# Mutating a minibinder against a DOMON-like protein

The target is a DOMON-like domain-containing protein from Gammaproteobacteria.

Target sequence: MNLSLLPFRPVKYIEDIFCTVIVGSKGKIVSICYNIKGGIENIYWPKKMNPEHGDNELWRSTCFECFIGSSCTPEYYEYNQSPDGDSACYKFSDYRNRQSAFDRPSDYAFSLTADEYECHARIDIPSPYTLPFYLGLAVIIKDRRNELHYFGLSHPNDAPDFHLRSHQKLIVKDVI

Starting binder: RMRYDIFPKGDKLMVRVFFKKGGKFVEKEVDIDNKDESEKLLKELDVPGSKSSAVIKMLRDLFL

Co-folded model of the target and the binder:
């Protein structure tokens, strides 16, 4: 499945951001490849240096995000991945009502490939829910002027909001 | 052209760089958390006249 991530406000040096999504093993594994084309020199890539990564700090820089939500309750999980290898995961009982934070689930995997033209980041997430479930996808880009840019599946509101299920995709079966 | 991968290897996260040396393409691999090896590799890559400045800039962000 190929899903475009739309900028909240246009960013002229980014050519394209899109996700390739695979859902396998009857919804047990979600694999997301985030693809960034163009603008690589303009993107700030976080440094591997700070042992004090707090539960909300990853989104303050360039970050890959995934949301997996229950189809039956308002409960959901947020998975944040820094390109430097650090990750942060959160469980929510309702819209923005955070219950807990943790590093990452067992069997979570991260890898990345980059050159001068493009970056491909992959995360493999064991799903906390059986099918069907909601899938939300976002990329936050910090530029070298310290400005944040938000890319998501949709932006119907006046501010970026990736936690809203109306901005997410319902996955009902495995995806190849 | 120069590219790099970040990938898990056991309990470590590795960086592998593909680049040209002595007219041939080679690869070198370092633990992302090994400061000495990462800086040494970065100095090997960042030579005058390099046409891979974007990748070198990304690796400087990652290692330094």
């Amino acid at each position: 499945m190929n899903l475009s991530l739309l900028p909240f406000r246009p960013v002229k040096y980014i050519e394209d951001i899109f996700c390739t999504v695979i859902v396998g093993s009857k919804g047990k594994i979600v694999s997301i490849c985030y693809n960034i084309k163009g603008g690589i020199e303009n993107i700030y890539w976080p440094k591997k240096m700070n042992p004090e990564h707090g539960d909300n700090e990853l989104w303050r820089s360039t970050c890959f995000e995934c949301f997996i939500g229950s189809s039956c309750t308002p409960e959901y999980y947020e998975y944040n991945q820094s390109p430097d290898g650090d990750s942060a995961c959160y469980k929510f009982s309702d819209y923005r009502n955070r219950q807990s934070a943790f590093d990452r689930p067992s069997d979570y995997a991260f890898s990345l490939t980059a050159d001068e033209y493009e970056c491909h980041a992959r995360i493999d997430i064991p799903s906390p829910y059986t099918l069907p479930f909601y899938l939300g996808l976002a990329v936050i880009i910090k530029d070298r002027r310290n400005e944040l840019h938000y890319f998501g599946l949709s932006h119907p509101n006046d501010a970026p909001d990736f936690h809203l299920r109306s901005h997410q995709k319902l996955i009902v079966k495995d995806v190849i | 052209r120069m590219r790099y991968d970040i990938f898990p290897k056991g309990d470590k996260l590795m960086v592998r760089v593909f680049f040209k040396k002595g007219g041939k393409f080679v690869e070198k691999e370092v633990d992302i958390d090994n400061k000495d090896e990462s800086e040494k590799l970065l100095k090997e890559l960042d030579v005058p006249g390099s046409k891979s400045s974007a990748v070198i800039k990304m690796l400087r962000d990652l290692f330094l």

All structures and binding effects here come from computation, and none has been measured.

## Step 1: K51P and L62M

In the starting binder, the first reference for comparison, loop residue K51 grazes target E116 and helix residue L62 rests against target D84. Gain, loss or no change from K51P with L62M?

Result: A predicted loss, so the reference stays. The variant has no reliable bound structure, so contacts cannot explain the drop.

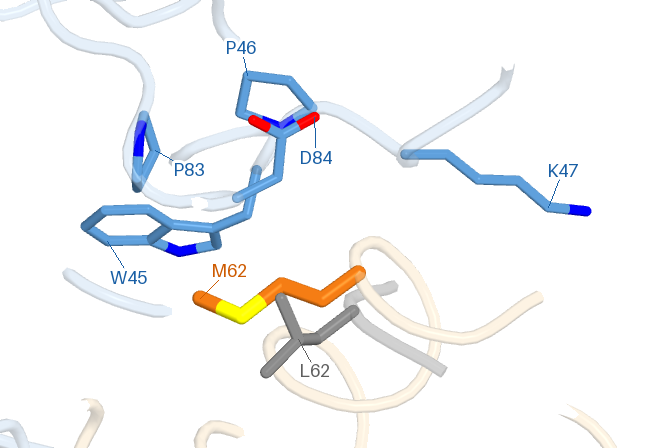
L62M beside target W45 and D84, with the old side chain gray, the new one orange and target residues blue. Only one of the repeated predictions is pictured each time, with dashes for its possible hydrogen bonds; the text follows the consensus of the predictions, so the two can differ.

## Step 2: Y4Q and L64Y

Y4, in the binder's first strand, lies against target L112 and A114 and makes a backbone hydrogen bond with A114. Binder L64 brushes target K47. What's the binding outcome of Y4Q with L64Y?

Result: A large predicted reduction, with no dependable pose. Polar glutamine may suit this nonpolar patch poorly, though L64Y could also be responsible.

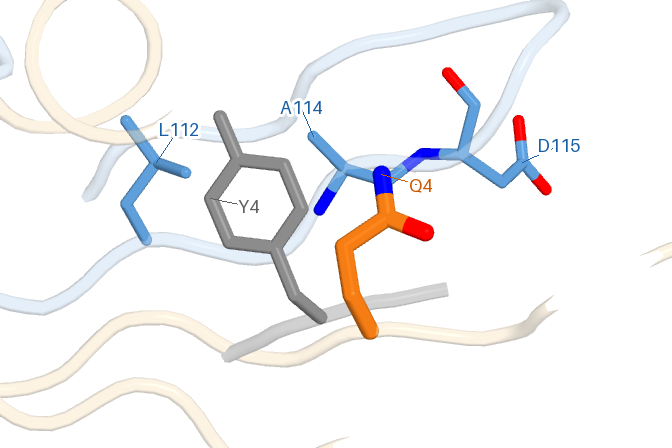
Y4Q overlaid on the reference pose, near target L112 and A114.

## Step 3: R1I, K57S and M58Q

Binder R1 touches target Y117. In the binder's second helix, K57 meets target R144 and M58 sits against target I40 and W45. Would R1I, K57S and M58Q make the binder better?

Result: Probably not; it looks far worse, and its placement becomes uncertain. One plausible cause is putting a polar amide against the hydrophobic surface that methionine covers.

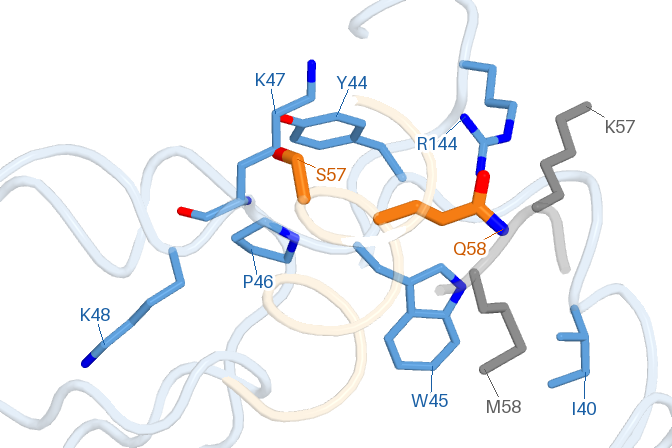
M58Q and K57S overlaid on the reference pose, near target I40, W45 and R144.

## Step 4: M2Y, A54H and M58Y

Binder M2 skims target D115 and E116, binder A54 contacts target E41 and E116, and binder M58 meets target I40 and W45. Would you expect M2Y, A54H and M58Y to destabilise the complex?

Result: Yes, it is likely much destabilised. No convincing pose emerges. Rigid rings at binder positions 54 and 58 may keep the helix from settling against the target.

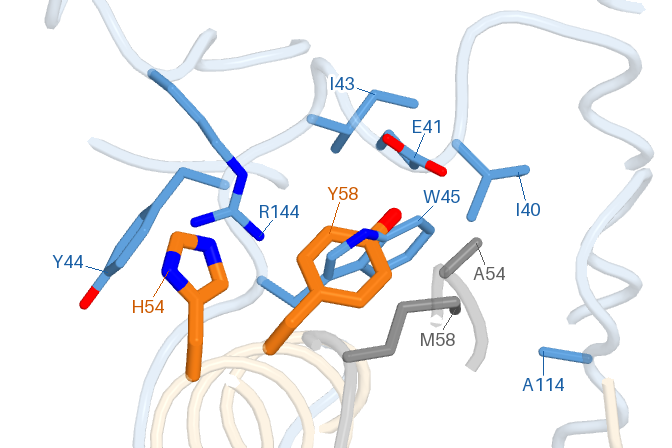
M58Y and A54H overlaid on the reference pose, near target I40, E41 and W45.

## Step 5: Y4A, L13M and L62M

Binder Y4 covers target L112 and A114. L13, in the binder's second strand, just reaches target D84 and G85, and binder L62 leans on target D84. Do Y4A, L13M and L62M weaken or strengthen binding?

Result: They greatly strengthen predicted binding, and all three enter the new reference. Binder A4 keeps the backbone bond to target A114, binder M13 settles against target G85 and F110, and binder M62 adds target W45. Binder S53 also gains a hydrogen bond to target E116. Removing the bulky ring may let the flexible methionines seat better, but no mutation can be credited alone.

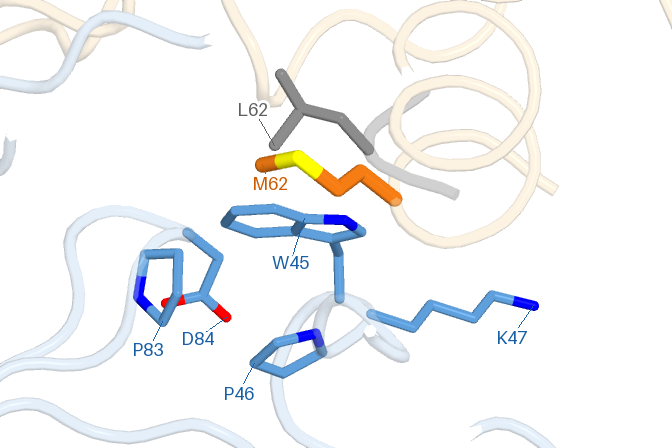
L62M among target W45, P83 and D84.

## Step 6: R3N and P8H

Along the binder's first strand, R3 lies against target T113 and D115, while P8 grazes target F110. Would the variant with R3N and P8H be a stronger or a weaker candidate?

Result: Weaker, the prediction suggests. Binder N3 retains target D115 but loses T113, and binder H8 only brushes target R104 and F110. Contacts also appear elsewhere, so the cause is unclear.

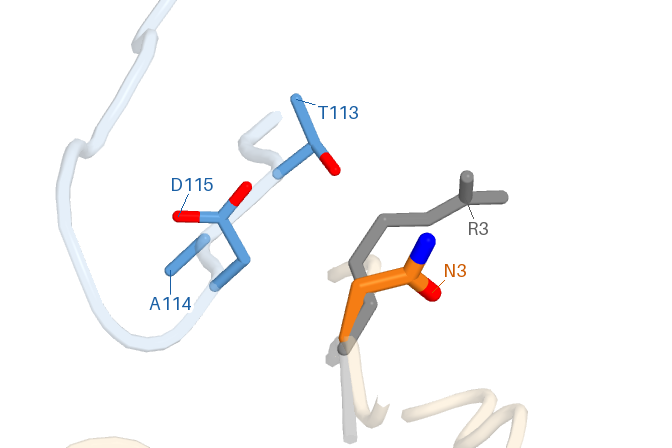
R3N beside target T113, A114 and D115.

## Step 7: R3K and D5E

Binder R3 contacts target T113 and D115, and binder D5 hydrogen-bonds to that same threonine. Gain, loss or no change from R3K with D5E?

Result: No change is predicted, and the reference stays. Binder K3 scarcely reaches the target, while binder E5 touches target T113 without the hydrogen bond. Both mutations preserve charge, and the lost contacts seem dispensable.

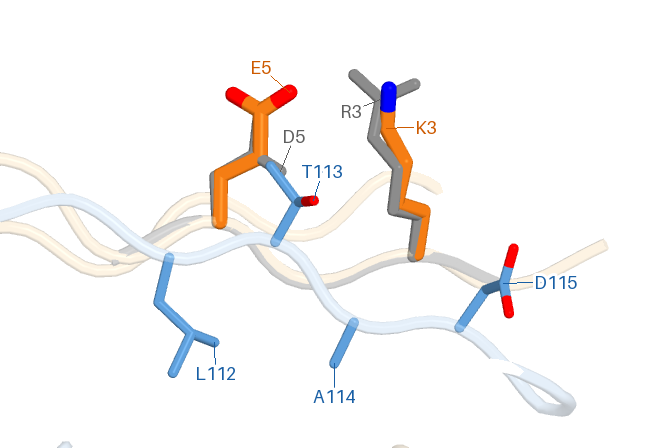
R3K and D5E along target L112 to D115.

## Step 8: F7A and M62A

Binder F7 lightly touches target F110 and S111, while binder M62 nestles against target W45 and D84. What's the binding outcome of F7A with M62A?

Result: A large predicted reduction, without a reliable pose. Alanine is probably too short to reach target W45, although removing binder F7 might also unsettle the first strand.

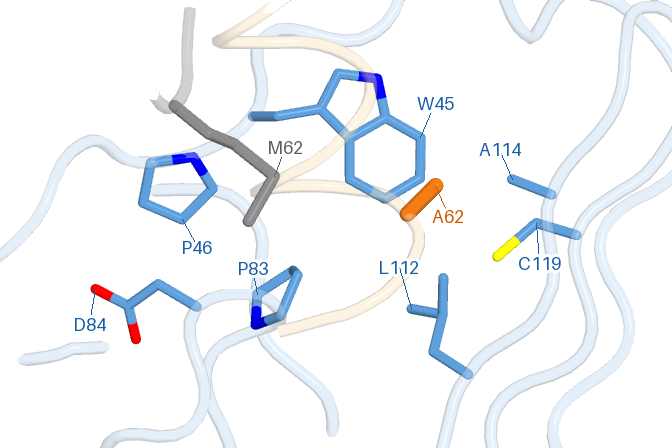
M62A overlaid on the reference pose, near target W45 and D84.

## Step 9: D5E and M62I

Binder D5 hydrogen-bonds to target T113, and binder M62 meets target W45 and D84. Would D5E with M62I make the binder better?

Result: Probably not; it looks unchanged, and neither mutation is kept. Binder E5 again rests on target T113. Binder I62 gives up methionine's packing but forms a backbone hydrogen bond with target K48, which may compensate.

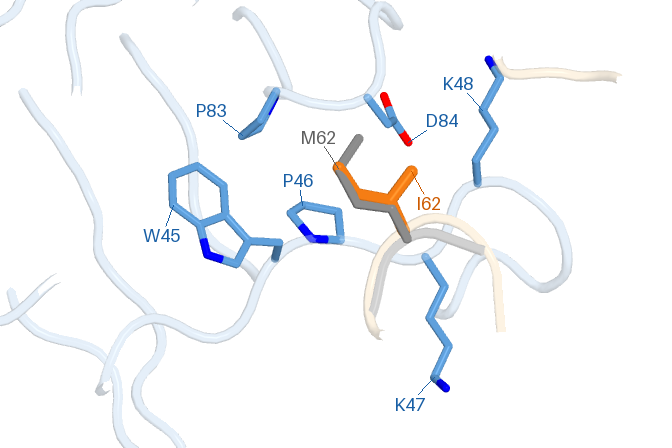
M62I near target W45, K48 and D84.

## Step 10: F7V, K57Q and M62I

Binder F7 skims target F110 and S111, binder K57 lies along target R144, and binder M62 contacts target W45 and D84. Would you expect F7V, K57Q and M62I to destabilise the complex?

Result: No, stability likely stays about the same, and the reference stands. Binder V7 grazes target S111, binder Q57 retains target R144, and binder I62 touches target W45 and bonds to the K48 backbone. The binder apparently needs neither a ring at 7 nor a charge at 57.

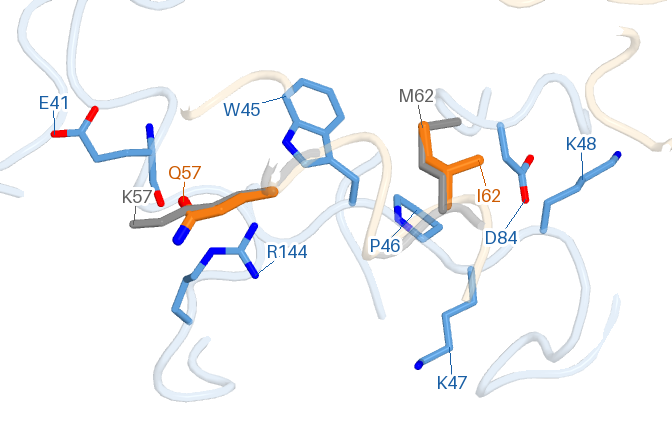
M62I and K57Q near target W45, K48 and R144.

## Step 11: I6Y and V55F

Binder I6 meets target L112 through both side chain and backbone. Binder V55 touches target D115, and its backbone hydrogen-bonds to target E116. Do I6Y and V55F weaken or strengthen binding?

Result: They sharply weaken predicted binding. Binder Y6 keeps its backbone bond, but its ring lies on target G85 and F110 instead of L112. Binder F55 spreads across target A114 to E116, and both it and binder S53 lose their hydrogen bonds to E116. Despite new contacts elsewhere, the rings probably disturb a close fit.

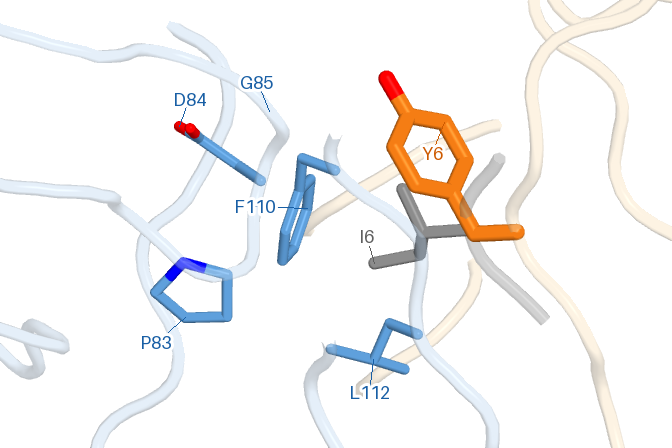
I6Y among target G85, F110 and L112.

## Step 12: S53K and D61F

Binder S53 hydrogen-bonds to target E116. Binder D61 sits against target Y44 and W45, hydrogen-bonds to the W45 backbone and forms a salt bridge with target R144. Would S53K with D61F give a stronger or a weaker candidate?

Result: Much weaker, by prediction. Binder F61 touches target Y44, W45 and K47, but a ring cannot replace the carboxylate's polar bonds. That loss probably matters, though binder K53, now bonding to target E116 through its backbone, may contribute.

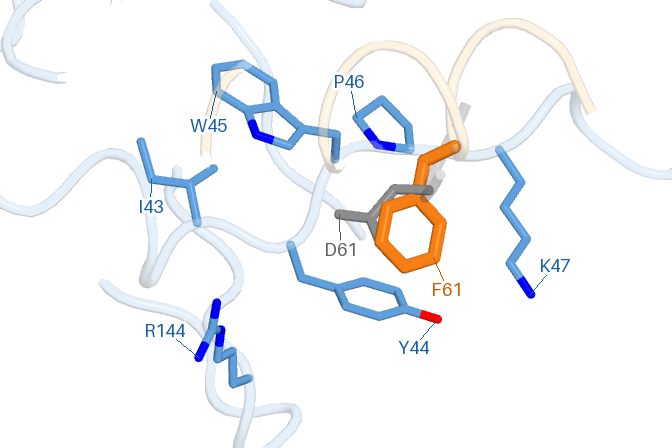
D61F beside target Y44, W45 and R144.

## Step 13: K57L and M62W

Binder K57 rests against target R144, and binder M62 against target W45 and D84. Gain, loss or no change from K57L with M62W?

Result: A predicted gain, and this variant becomes the reference. Binder W62 keeps methionine's partners, adds target P83 and hydrogen-bonds to the backbone of target P46. Tryptophan offers both a broad surface and an NH donor, which may suit this site. Binder L57 meets target E41 and R144, and could help by removing a positive charge beside the arginine.

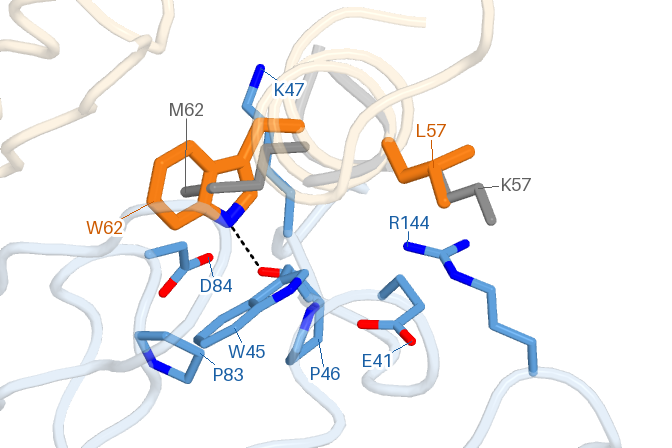
M62W and K57L with target E41, W45, P46, P83 and R144.

## Step 14: M2P, P8E and D31E

Binder M2 brushes target A114 to E116, binder P8 grazes target F110, and binder D31 has no lasting target contact. What's the binding outcome of M2P, P8E and D31E?

Result: A large predicted reduction. Binder E8 gains a salt bridge with target R104 and a hydrogen bond to the F110 backbone, but binder I6 loses target D84 and F110. Binder P2 remains peripheral and E31 out of contact. Adding one proline and removing another may distort the strand between them.

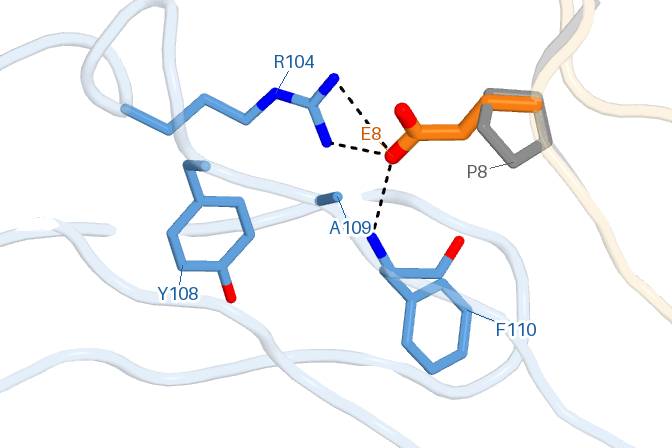
P8E near target R104 and F110.

## Step 15: M14H, G49L and W62M

Binder M14 and G49 have no persistent target partners, while binder W62 engages target W45, P46, P83 and D84. Would M14H, G49L and W62M make the binder better?

Result: Probably not; it looks worse. Binder M62 loses target P83 and the bond to P46, consistent with a preference for tryptophan. Binder H14 and L49 stay off the interface but could affect the fold.

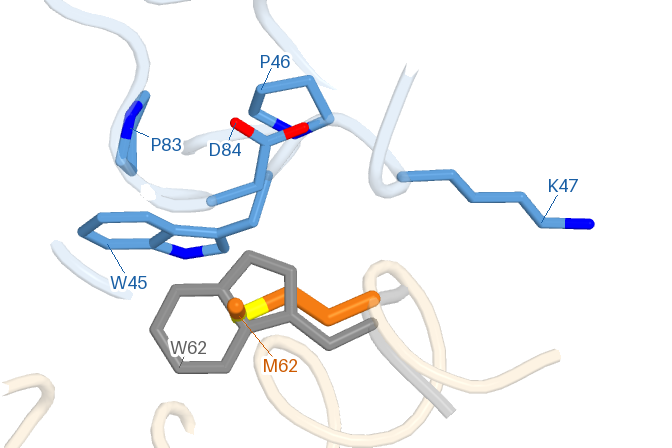
W62M beside target W45, P46 and P83.

## Step 16: M13N, I32E and D61L

Binder M13 covers target G85 and F110. The binder's loop residue I32 contacts target K47 and D84, and binder D61 bonds to target W45 and R144. Would you expect M13N, I32E and D61L to destabilise the complex?

Result: Yes, it is likely severely destabilised, with no trustworthy pose. Each mutation offers a possible cause: asparagine reduces hydrophobic surface, glutamate brings negative charge near target D84, and leucine cannot form the salt bridge.

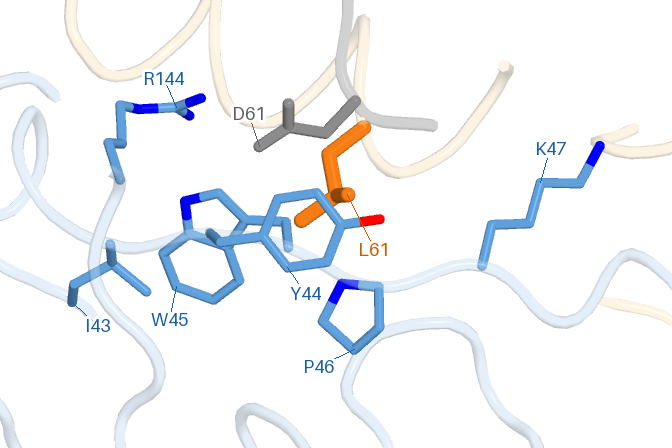
D61L overlaid on the reference pose, near target Y44, W45 and R144.

## Step 17: A4S and A54V

Binder A4 pairs its backbone with target A114. Binder A54 tucks against target I40, E41 and E116, its backbone hydrogen-bonding to E116. Do A4S and A54V weaken or strengthen binding?

Result: They greatly weaken modelled binding. Binder S4 keeps its backbone bond, but binder V54 exchanges target E41 and E116 for W45, A114 and D115. Binder S53 also loses its bond to target E116. Branched valine may displace the helix, while serine may be too polar for its surroundings.

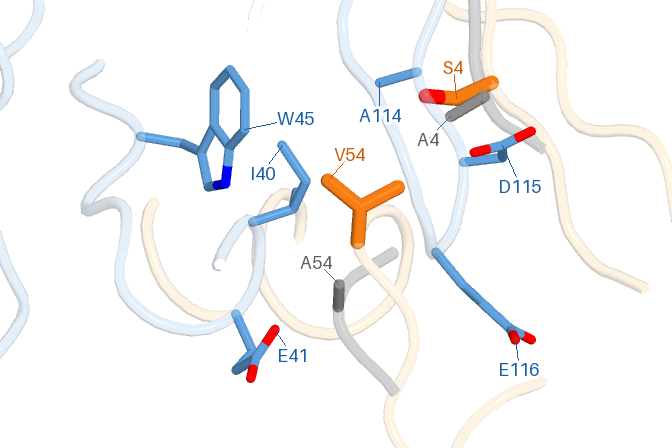
A54V and A4S among target I40, W45, A114 and E116.

## Step 18: R1K, R3L and M58H

Binder R1 skims target Y117, binder R3 touches target D115, and binder M58 lies against target W45 and A114. Would R1K, R3L and M58H give a stronger or a weaker candidate?

Result: Far weaker, the prediction suggests, and no clear pose forms. Histidine, like glutamine and tyrosine earlier, may be a poor substitute for flexible, nonpolar methionine, though each comes with other mutations.

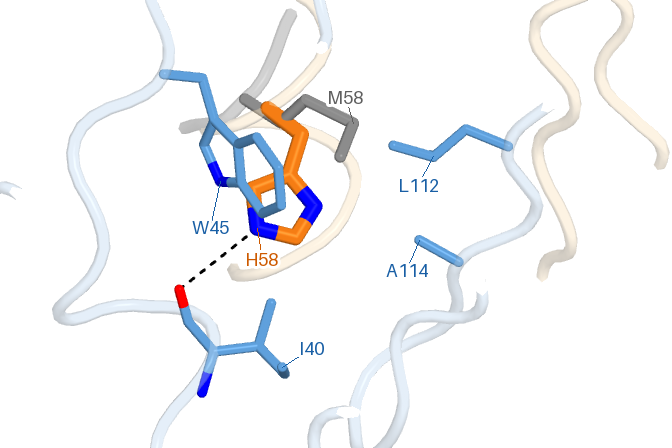
M58H overlaid on the reference pose, near target W45 and A114.

## What does this target want from a binder?

The best design comes from step 13 and is predicted to bind far better than the start. It carries Y4A, L13M, K57L and L62W.

Final binder: RMRADIFPKGDKMMVRVFFKKGGKFVEKEVDIDNKDESEKLLKELDVPGSKSSAVILMLRDWFL

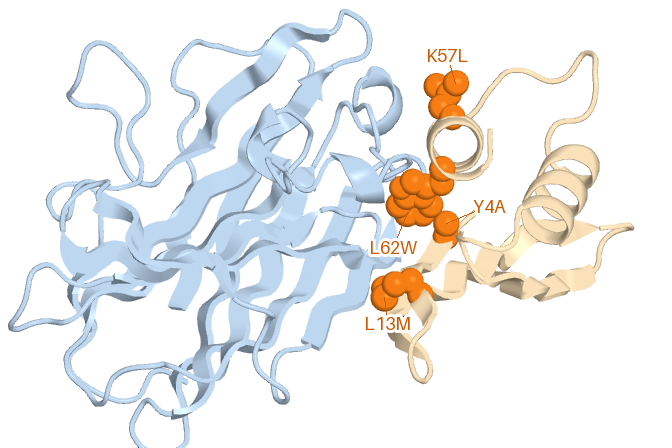
The final complex, with the target pale blue, the binder pale orange and side chains that differ from the start as orange spheres.

Because the mutations come in groups, preferences at single positions are inferences. The predictions favor a binder strand whose backbone pairs with target L112 and A114, with small, nonpolar alanine at position 4 and isoleucine at 6. Nearby, methionine at binder position 13 reaches target G85 and F110.

On the binder's helix, they favor surrounding target W45 with flexible methionine at 58, aspartate at 61 to bridge to target R144, and tryptophan at 62 to bond to target P46. Binder S53, A54 and V55 hold target E116 with compact residues. Binder position 57 accepts neutral leucine or glutamine, and R3K, D5E and F7V appear tolerated.

The predictions disfavor variants with added bulk at binder positions 6, 54 or 55, polar or aromatic replacements at 58, a nonpolar residue at 61, or alanine at 62. Extra polar bonds at the edge do not appear to repay a disturbed fit at the centre.